Reshaping an antibody Fv against a Ruegeria phosphopantetheine-binding protein

An arginine stood out on a helix of the phosphopantetheine-binding protein from Ruegeria, a positive charge in a site otherwise rich in acidic residues. An antibody Fv directed at this site was altered stepwise, each mutant being built on the running best. All structures and binding outcomes were computational estimates, and none was measured.

Target sequence: MEKRPTLETIRKDVLSFLDDVPDDHENLLDYGLNSIEFMTLVARWEAKGIRADFNSLARNPTMGAILSVLGDQLAAAGDLIDG

Starting Fv: VH: DVQLQESGPSLVKPSQTLSLTCSVTGDSISIDALSWIRKFPGNRLEYMGYVHKSGRTYYNPSLKSRISITRDTSKNQYYLDLNSVTTEDTATYYCANLFLEYWGQGTLVTVSA VL: DIVLTQSPATLSVTPGNSVSLSCRASQSVGKFLHWYQQKSHESPRLLIKYATQSVSGIPSRFSGSGSGTDFTLSINSVETEDFGMYFCQQTSNRPYTFGGGTKLEIK

The predicted pose of the binder on its target:
């Protein structure tokens, strides 16, 4: 019943706040994600058990940085390659 | 959950506009953007562009003066227009969601005099 | 544009053997690398997303590895229905680009 996040669900969470699709290096604030929305996403991911350095992400929030940080966390858990 | 189908002419003359429709059925709310891709003879794939659910578009710079991607949200239809075609535009054209998880069947368009 | 170079161009294999297909990017694409299979007269089918993530309905003999610039698609114990074209695709930077493909054929 509980779903652990995947890279796809994390990407979809972020994209749901955006007006377009950024490249992985582009700042999400330029695409419509404000800092309140970013902290909302962080809270949702932390509630699902993700523990990562979100403070460094907040300074330059890019899709590539988010997926890299959370991907390392998810890979360390060893559980999300088989969906 | 999502099904896509391309439709349009299979033969277009040089210098004309190639116009295709992608019809989306199922849960269209799950599509963040609708993409167009083409496959040339010889198995080369080219990402052509997308229209985002917000209405914003992206076009591959290789096509930017010739391409237009639009949508009609009341019909769940998306449109590709490619102007001023040449024989080098002969390809199978596909629509797909943004990251190409769901593809249409494809439609071969031949550009020939 | 990010160039994806796939090798080999053609790979002949006896069913039951395992193979690895290579995709190399001209610059880092992080995990934004995806693998597709296309059989004759069919649309491409997504096999692996985000370099390593399995896709529902894809046989477990397909797996992906790599990040950054070097990526591998592995097929354990190839079956006769597996031959066709295999493409990698990056979605890190627009324009999104595809590799030139690897043809997997029966030996």
């Amino acid at each position: 019943m509980e779903k652990r996040p995947t890279l796809e669900t994390i990407r979809k969470d972020v994209l749901s706040f955006l007006d377009d699709v950024p490249d992985d290096h582009e700042n999400l604030l330029d695409y419509g994600l404000n800092s309140i929305e970013f902290m909302t996403l962080v809270a949702r991911w932390e509630a699902k058990g993700i523990r990562a350095d979100f403070n460094s992400l907040a300074r330059n929030p890019t899709m590539g940085a988010i997926l890299s940080v959370l991907g390392d966390q998810l890979a360390a858990a060893g559980d999300l390659i088989d969906g | 959950d999502v099904q896509l189908q391309e439709s349009g002419p299979s033969l277009v003359k040089p210098s004309q506009t190639l116009s295709l429709t992608c019809s989306v059925t199922g849960d269209s709310i799950s599509i963040d953007a609708l993409s167009w891709i083409r496959k040339f003879p010889g198995n080369r794939l080219e990402y052509m562009g997308y229209v985002h659910k917000s209405g914003r578009t992206y076009y591959n710079p290789s096509l930017k003066s010739r391409i237009s991607i639009t949508r009609d949200t009341s019909k769940n239809q998306y449109y590709l227009d490619l102007n001023s075609v040449t024989t080098e535009d002969t390809a199978t054209y596909y629509c797909a969601n943004l990251f190409l998880e769901y593809w249409g069947q494809g439609t071969l368009v031949t550009v020939s005099a | 544009d990010i160039v994806l170079t796939q090798s080999p161009a053609t790979l002949s294999v006896t069913p039951g053997n395992s193979v690895s297909l290579s995709c190399r990017a001209s610059q880092s694409v992080g995990k934004f690398l995806h693998w597709y299979q296309q059989k004759s007269h069919e649309s491409p089918r997504l096999l692996i997303k985000y370099a390593t993530q399995s896709v529902s309905g894809i046989p477990s003999r397909f797996s992906g590895s790599g990040s950054g610039t070097d990526f591998t698609l592995s097929i354990n114990s190839v079956e006769t229905e597996d031959f066709g074209m295999y493409f990698c695709q990056q979605t890190s930077n627009r324009p999104y680009t595809f590799g030139g493909g690897t043809k997997l054929e029966i030996k």

Numbering runs sequentially along each chain. Antibody residues are marked heavy or light, and unmarked residues, such as that arginine, Arg11, belong to the target. Initially, CDR-H2 and CDR-L3 lay along the acidic loop from Asp19 to Glu26, while CDR-H3 and CDR-L2 faced the helix.

The first mutant was light F32R/T52V/S54Y. Light Phe32 in CDR-L1 had rested against Asp24, Gly64 and Leu67, whereas the two CDR-L2 residues had no lasting contacts. Here the changes sharply lowered predicted binding. No reliable complex emerged, perhaps because a charged arginine was ill suited to the nonpolar surface of Leu67.

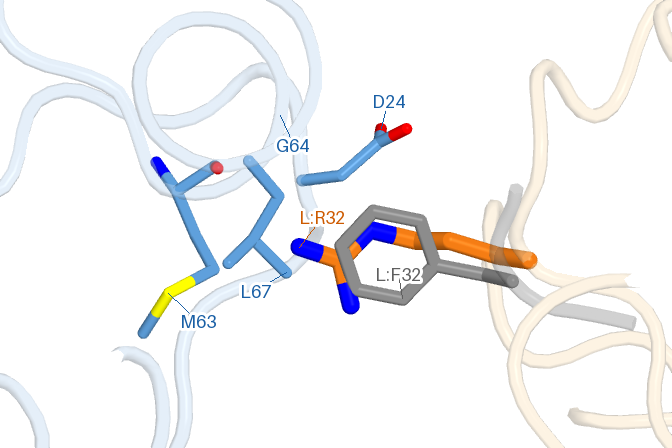
Light F32R is overlaid on the earlier pose, with the old side chain gray, the new one orange, and target Asp24, Gly64 and Leu67 blue. In every panel, a dashed line is a polar contact in that particular model; the text follows the consensus of the predictions, so the two can differ.

Heavy L98A was combined with light Y50S/T52S. Heavy Leu98 in CDR-H3 had touched Val21, and light Tyr50 had lain against Glu8 and Arg11, hydrogen bonding to the latter; light Thr52 was free. Placed in the running best, these changes seemed unfavorable to modeled binding. The Fv docked differently, with heavy Ala98 against Asn34 and neither serine engaged, suggesting that the larger side chains had helped set its orientation.

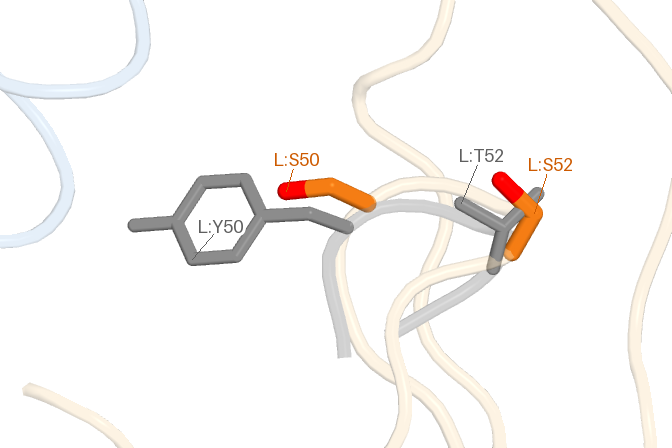
Light Y50S/T52S is shown with the old binder laid onto the new pose and no target residue near enough to draw.

Heavy L98V with light F32K/T52I altered the Val21 contact, the ring beside Leu67 and an unengaged threonine, respectively. Modeling suggested that the binder lost much of its affinity. It could not be placed with confidence, and a positive charge at light position 32 was again a possible cause.

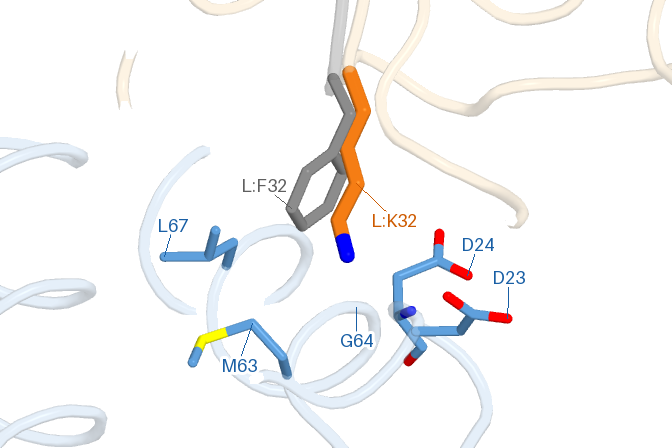
Light F32K is overlaid on the earlier pose near Asp24, Gly64 and Leu67.

Light F32L/Y50N/S54Q replaced the rings facing Leu67 and Arg11, along with a serine outside the interface. Given these changes, the mutant was expected to surpass the running best in binding, and it was carried forward. Light Leu32 met Arg11 and Leu67, light Asn50 grazed Leu7 and Glu8, and light Gln54 stayed free. Leucine may have preserved nonpolar packing with less bulk, although its contribution was not isolated.

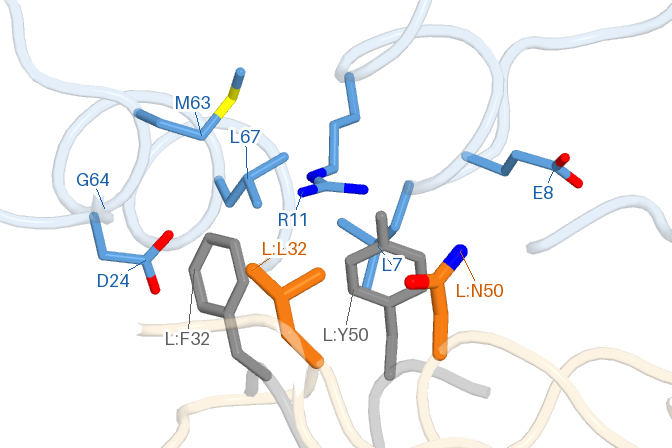
Light F32L/Y50N is shown with Leu7, Glu8, Arg11 and Leu67.

Light Q54S/T91S/N93K restored that serine and altered CDR-L3, where light Thr91 had brushed Arg11 and light Asn93 had leaned on Asp23. When these changes were modeled, the complex was stabilized, and the mutant became the running best. Light Ser91 and light Lys93 kept the same partners, light Ser54 just reached Asp82, and light Leu32 added contact with Asp24. These small differences did not clearly explain the gain.

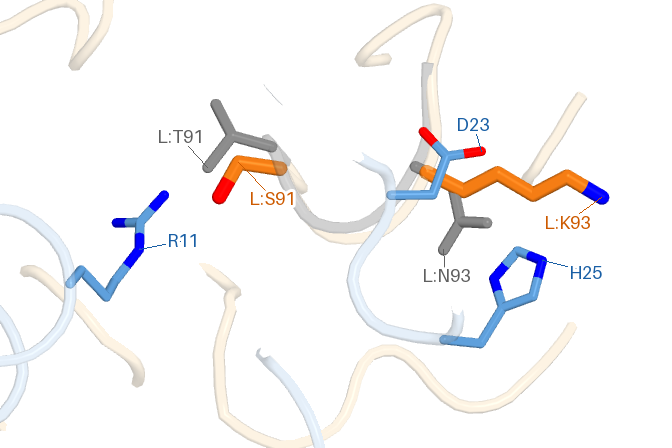
Light T91S/N93K is shown with Arg11, Asp23 and His25.

Next came light V29A/S92F/Y96M. Light Ser92 had held Asp24 by hydrogen bonds, including a link between backbones, while light Val29 and light Tyr96 skimmed Asp24 and Val21, respectively. Carrying these changes, the binder formed a predicted interaction far weaker than that of the running best. No dependable pose was found; a phenyl ring plausibly crowded the close approach that serine had allowed.

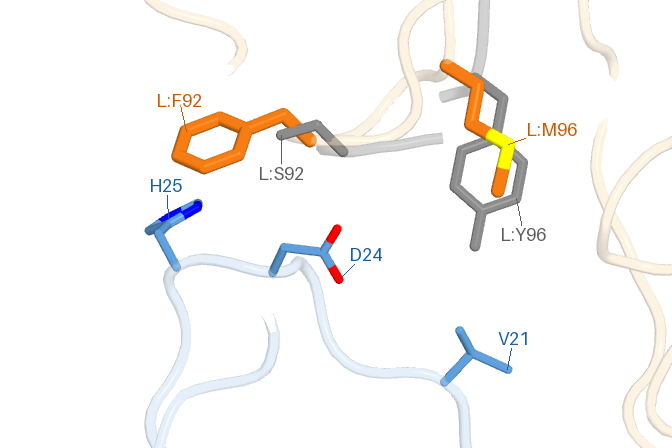
Light S92F/Y96M appears beside Val21, Asp24 and His25.

Heavy F99Y was paired with light N50F/S54E. Heavy Phe99 in CDR-H3 had covered Arg11, Lys12 and Leu15, light Asn50 had settled against Leu7, and light Ser54 bordered Asp82. Here the changes lowered computed binding. Heavy Tyr99 lost Arg11 and light Glu54 made no lasting contact, although light Phe50 spanned Leu7, Glu8 and Arg11. The added hydroxyl, or an acid near Asp82, may have outweighed that broader packing.

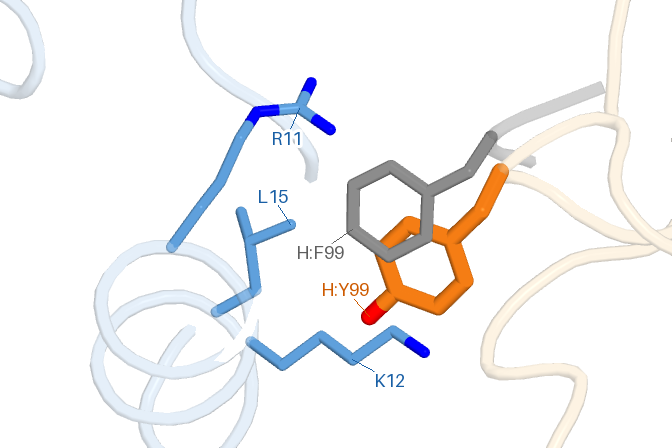
Heavy F99Y is shown with Arg11, Lys12 and Leu15.

Heavy S54N/F99Y with light K49F repeated the change facing the helix. Heavy Ser54 in CDR-H2 had hydrogen bonded to the Asp19 backbone, and light Lys49, a framework residue, had formed a salt bridge with Glu8. In the running best, this combination appeared highly unfavorable to predicted binding. The pose became uncertain, so loss of the charge pair was only one candidate explanation.

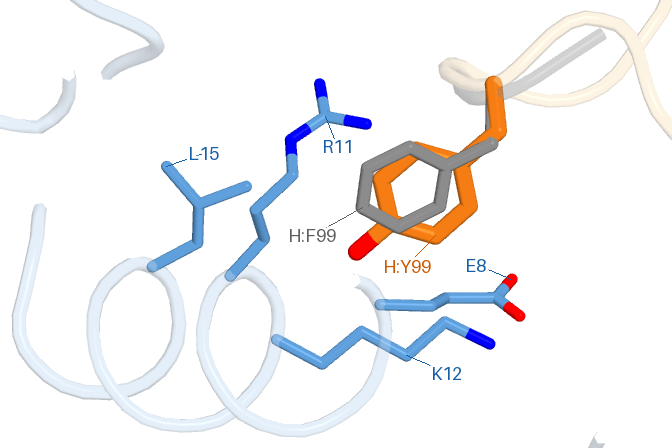
Heavy F99Y is overlaid on the earlier pose near Glu8, Arg11, Lys12 and Leu15.

Heavy Y50F accompanied light V29A/L32S. Heavy Tyr50 in CDR-H2 had hydrogen bonded to Asp20 and covered Val21, light Leu32 had touched Arg11, Asp24 and Leu67, and light Val29 had grazed Asp24. Modeling suggested a large loss of affinity. No convincing complex remained, possibly because a hydrogen-bonding hydroxyl and a nonpolar contact were removed together.

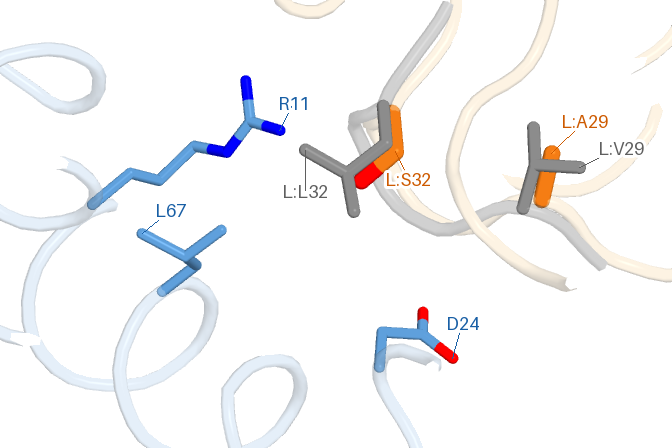
Light V29A/L32S is overlaid on the earlier pose near Arg11, Asp24 and Leu67.

Light S56R/S92I/R94Y changed a free CDR-L2 serine, the serine holding Asp24, and light Arg94. That arginine had formed salt bridges with Asp20, Asp23 and Glu26 and hydrogen bonds to Tyr31 and the Val21 backbone. Given these changes, the mutant was expected to fall far short of the running best in binding. Its placement was unresolved, and tyrosine probably could not replace a cation among clustered carboxylates.

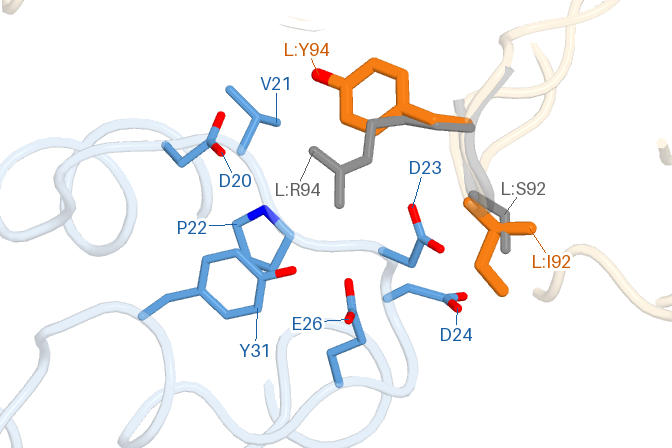
Light S92I/R94Y is overlaid on the earlier pose near Asp20, Asp23, Asp24, Glu26 and Tyr31.

Light L32I/N50A/R94L altered the contacts with Leu67 and Leu7 and exchanged the same arginine for leucine. When it was modeled, the complex was severely destabilized. No trustworthy pose resulted, which again suggested that the acidic loop needed its positive partner, though the other changes could have contributed.

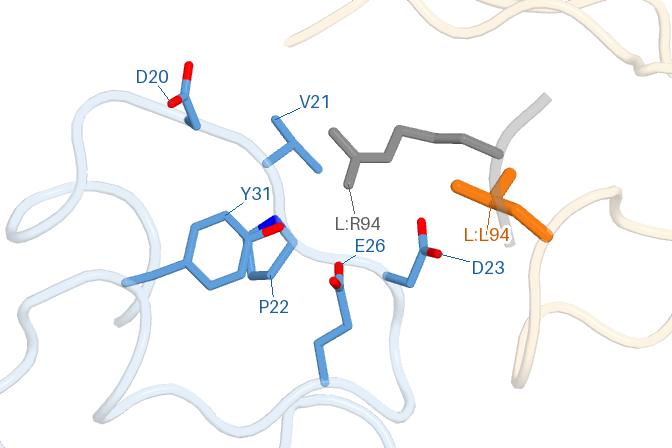
Light R94L appears among Asp20, Val21, Asp23, Glu26 and Tyr31.

In light N50F/V55H/Y96K, the outgoing asparagine had touched Leu7, the CDR-L2 valine was unengaged, and the tyrosine had brushed Val21. Carrying these changes, the binder was predicted to interact much more weakly than the running best. Its contacts could not be assigned, but placing lysine near nonpolar Val21 may have been costly.

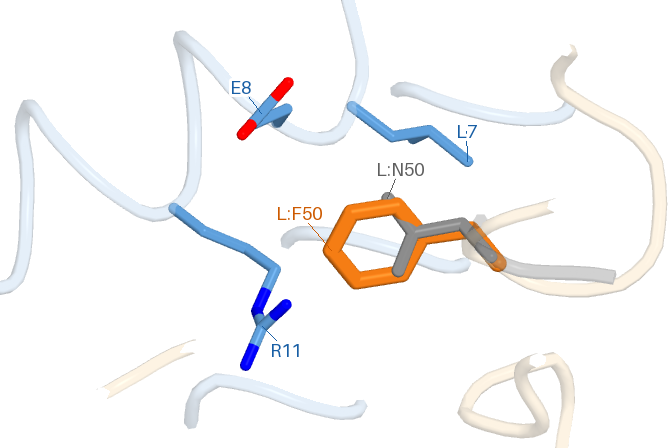
Light N50F is overlaid on the earlier pose near Leu7, Glu8 and Arg11.

Heavy F99S with light L32Q/Y96N put polar side chains at positions that had faced Leu15, Leu67 and Val21, respectively, the first two also touching Arg11. Here the changes greatly reduced predicted binding. The Fv found no well-defined position, probably because too much nonpolar surface had been removed.

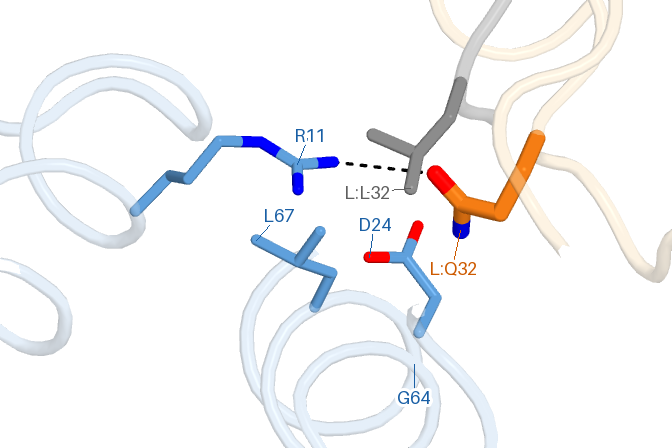
Light L32Q is shown with Arg11, Asp24, Gly64 and Leu67.

Light V29F/N50Y/S91D involved all three light-chain CDRs, where the valine had skimmed Asp24, the asparagine had met Leu7, and the serine had scarcely reached Arg11. Placed in the running best, the changes seemed favorable to computed binding, and they were kept. Light Asp91 formed a salt bridge and a backbone hydrogen bond with Arg11, while light Tyr50 covered Leu7, Glu8 and Arg11 and also hydrogen bonded to the arginine. Light Phe29 had no lasting contact, and light Leu32 released Asp24. Fuller engagement of Arg11 was the likely benefit.

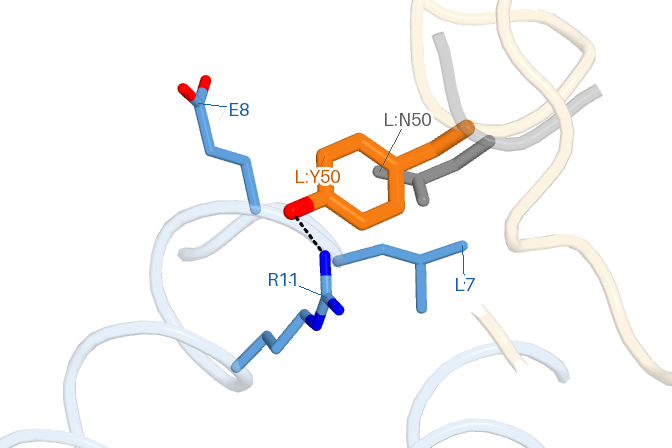
Light N50Y appears beside Leu7, Glu8 and Arg11.

Heavy Y50F/H52P was joined by light V55Y. Heavy Tyr50 and heavy His52 had hydrogen bonded to Asp20 and the Asp19 backbone, respectively, and light Val55 now bordered Asp82. Modeling suggested that affinity fell steeply. Heavy Phe50 still touched Val21 and heavy Pro52 touched Asp20, but both hydrogen bonds vanished, and light Tyr55 was unengaged. New backbone bonds from heavy Lys53 and heavy Ser54 to Asp19 apparently could not replace the original polar network.

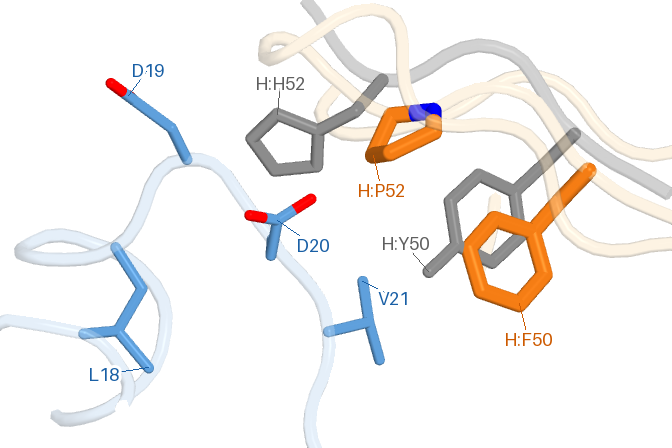
Heavy Y50F/H52P is shown with Asp19, Asp20 and Val21.

Heavy H52A with light L32F/K93P changed the same histidine, the leucine against Arg11 and Leu67, and the lysine against Asp23. Given these changes, the mutant was expected to bind less well than the running best. Light Phe32 additionally reached Leu7 and Asp24, and light Pro93 retained Asp23, but heavy Ala52 hardly met Asp19. Light Ser92 lost its backbone pairing with Asp24 and light Arg94 its salt bridge with Asp23, suggesting that proline had distorted CDR-L3.

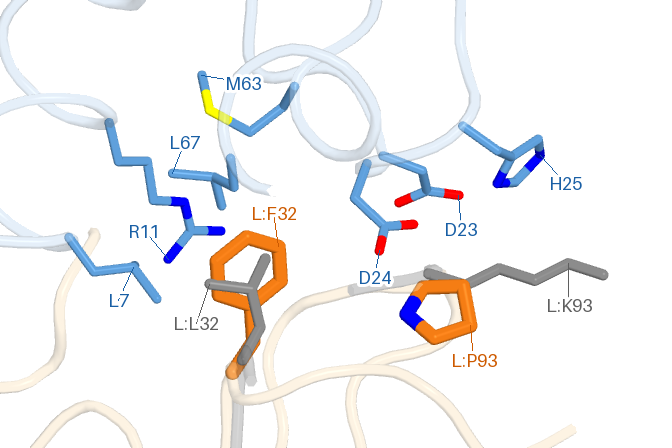
Light L32F/K93P appears with Leu7, Arg11, Asp23, Asp24 and Leu67.

Heavy F99W with light K93E/Y96W replaced the ring on Lys12 and Leu15, the lysine on Asp23, and the tyrosine near Val21. When these changes were modeled, the stability of the complex was essentially unaffected, and the running best was retained. Heavy Trp99 added Arg11, and light Trp96 settled onto Val21. Light Glu93 hydrogen bonded to His25 but lay close to Asp23, so repulsion may have offset the added contacts.

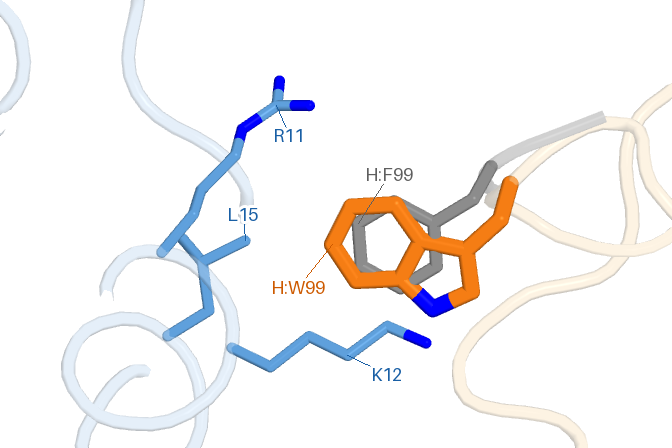
Heavy F99W is shown with Arg11, Lys12 and Leu15.

Heavy F99L with light K49L/Q53V replaced that ring on the helix, the lysine paired with Glu8, and a CDR-L2 glutamine skirting Thr6, Leu7 and Glu8. Carrying these changes, the binder formed a weaker predicted interaction than the running best. Heavy Leu99 covered Arg11, Lys12 and Leu15, light Val53 grazed Leu7, and light Leu49 touched Glu8 without a salt bridge. Light Tyr50 and light Asp91 also lost hydrogen bonds to Arg11, making the polar losses a likely cause.

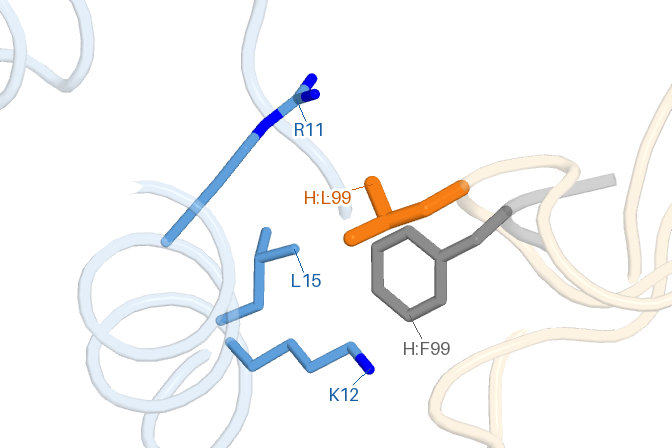
Heavy F99L appears beside Arg11, Lys12 and Leu15.

The best design overall was therefore the mutant produced by light V29F/N50Y/S91D. It differed from the start by light V29F/F32L/T91D/N93K, had a confidently modeled interface, and was predicted to bind far better.

Final Fv: VH: DVQLQESGPSLVKPSQTLSLTCSVTGDSISIDALSWIRKFPGNRLEYMGYVHKSGRTYYNPSLKSRISITRDTSKNQYYLDLNSVTTEDTATYYCANLFLEYWGQGTLVTVSA VL: DIVLTQSPATLSVTPGNSVSLSCRASQSFGKLLHWYQQKSHESPRLLIKYATQSVSGIPSRFSGSGSGTDFTLSINSVETEDFGMYFCQQDSKRPYTFGGGTKLEIK

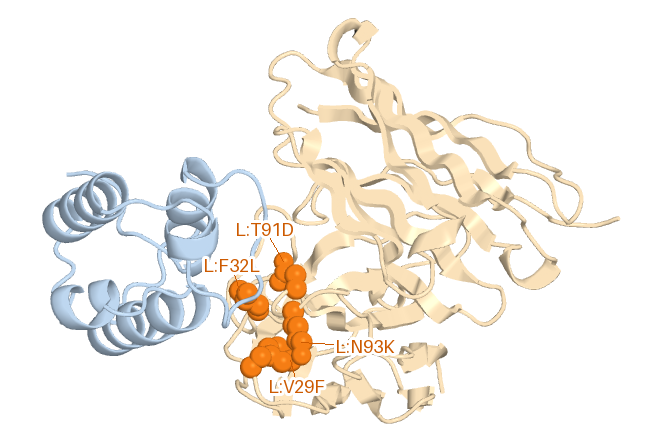
The whole final complex is shown with the target pale blue, the binder pale orange, and side chains that differ from the start as orange spheres.

Because changes always came in groups, preferences at single positions remained inferences. On the helix, the predictions favored surrounding Arg11 with an acid at light 91 and tyrosine at light 50, with light Lys49 pairing with Glu8. They also favored a nonpolar residue such as leucine at light 32 against Leu67, and a large hydrophobic side chain at heavy 99 over Lys12 and Leu15. Along the acidic loop, they favored arginine at light 94, a small hydrogen-bonding residue at light 92, and the polar groups of heavy Tyr50, heavy His52 and heavy Ser54. The changes to avoid, by the same predictions, were charged or polar residues at light 32, bulk at light 92, loss of the aromatic ring at light 96, proline in the loops gripping the acidic stretch, and the exchange of a salt bridge or hydrogen bond for packing alone.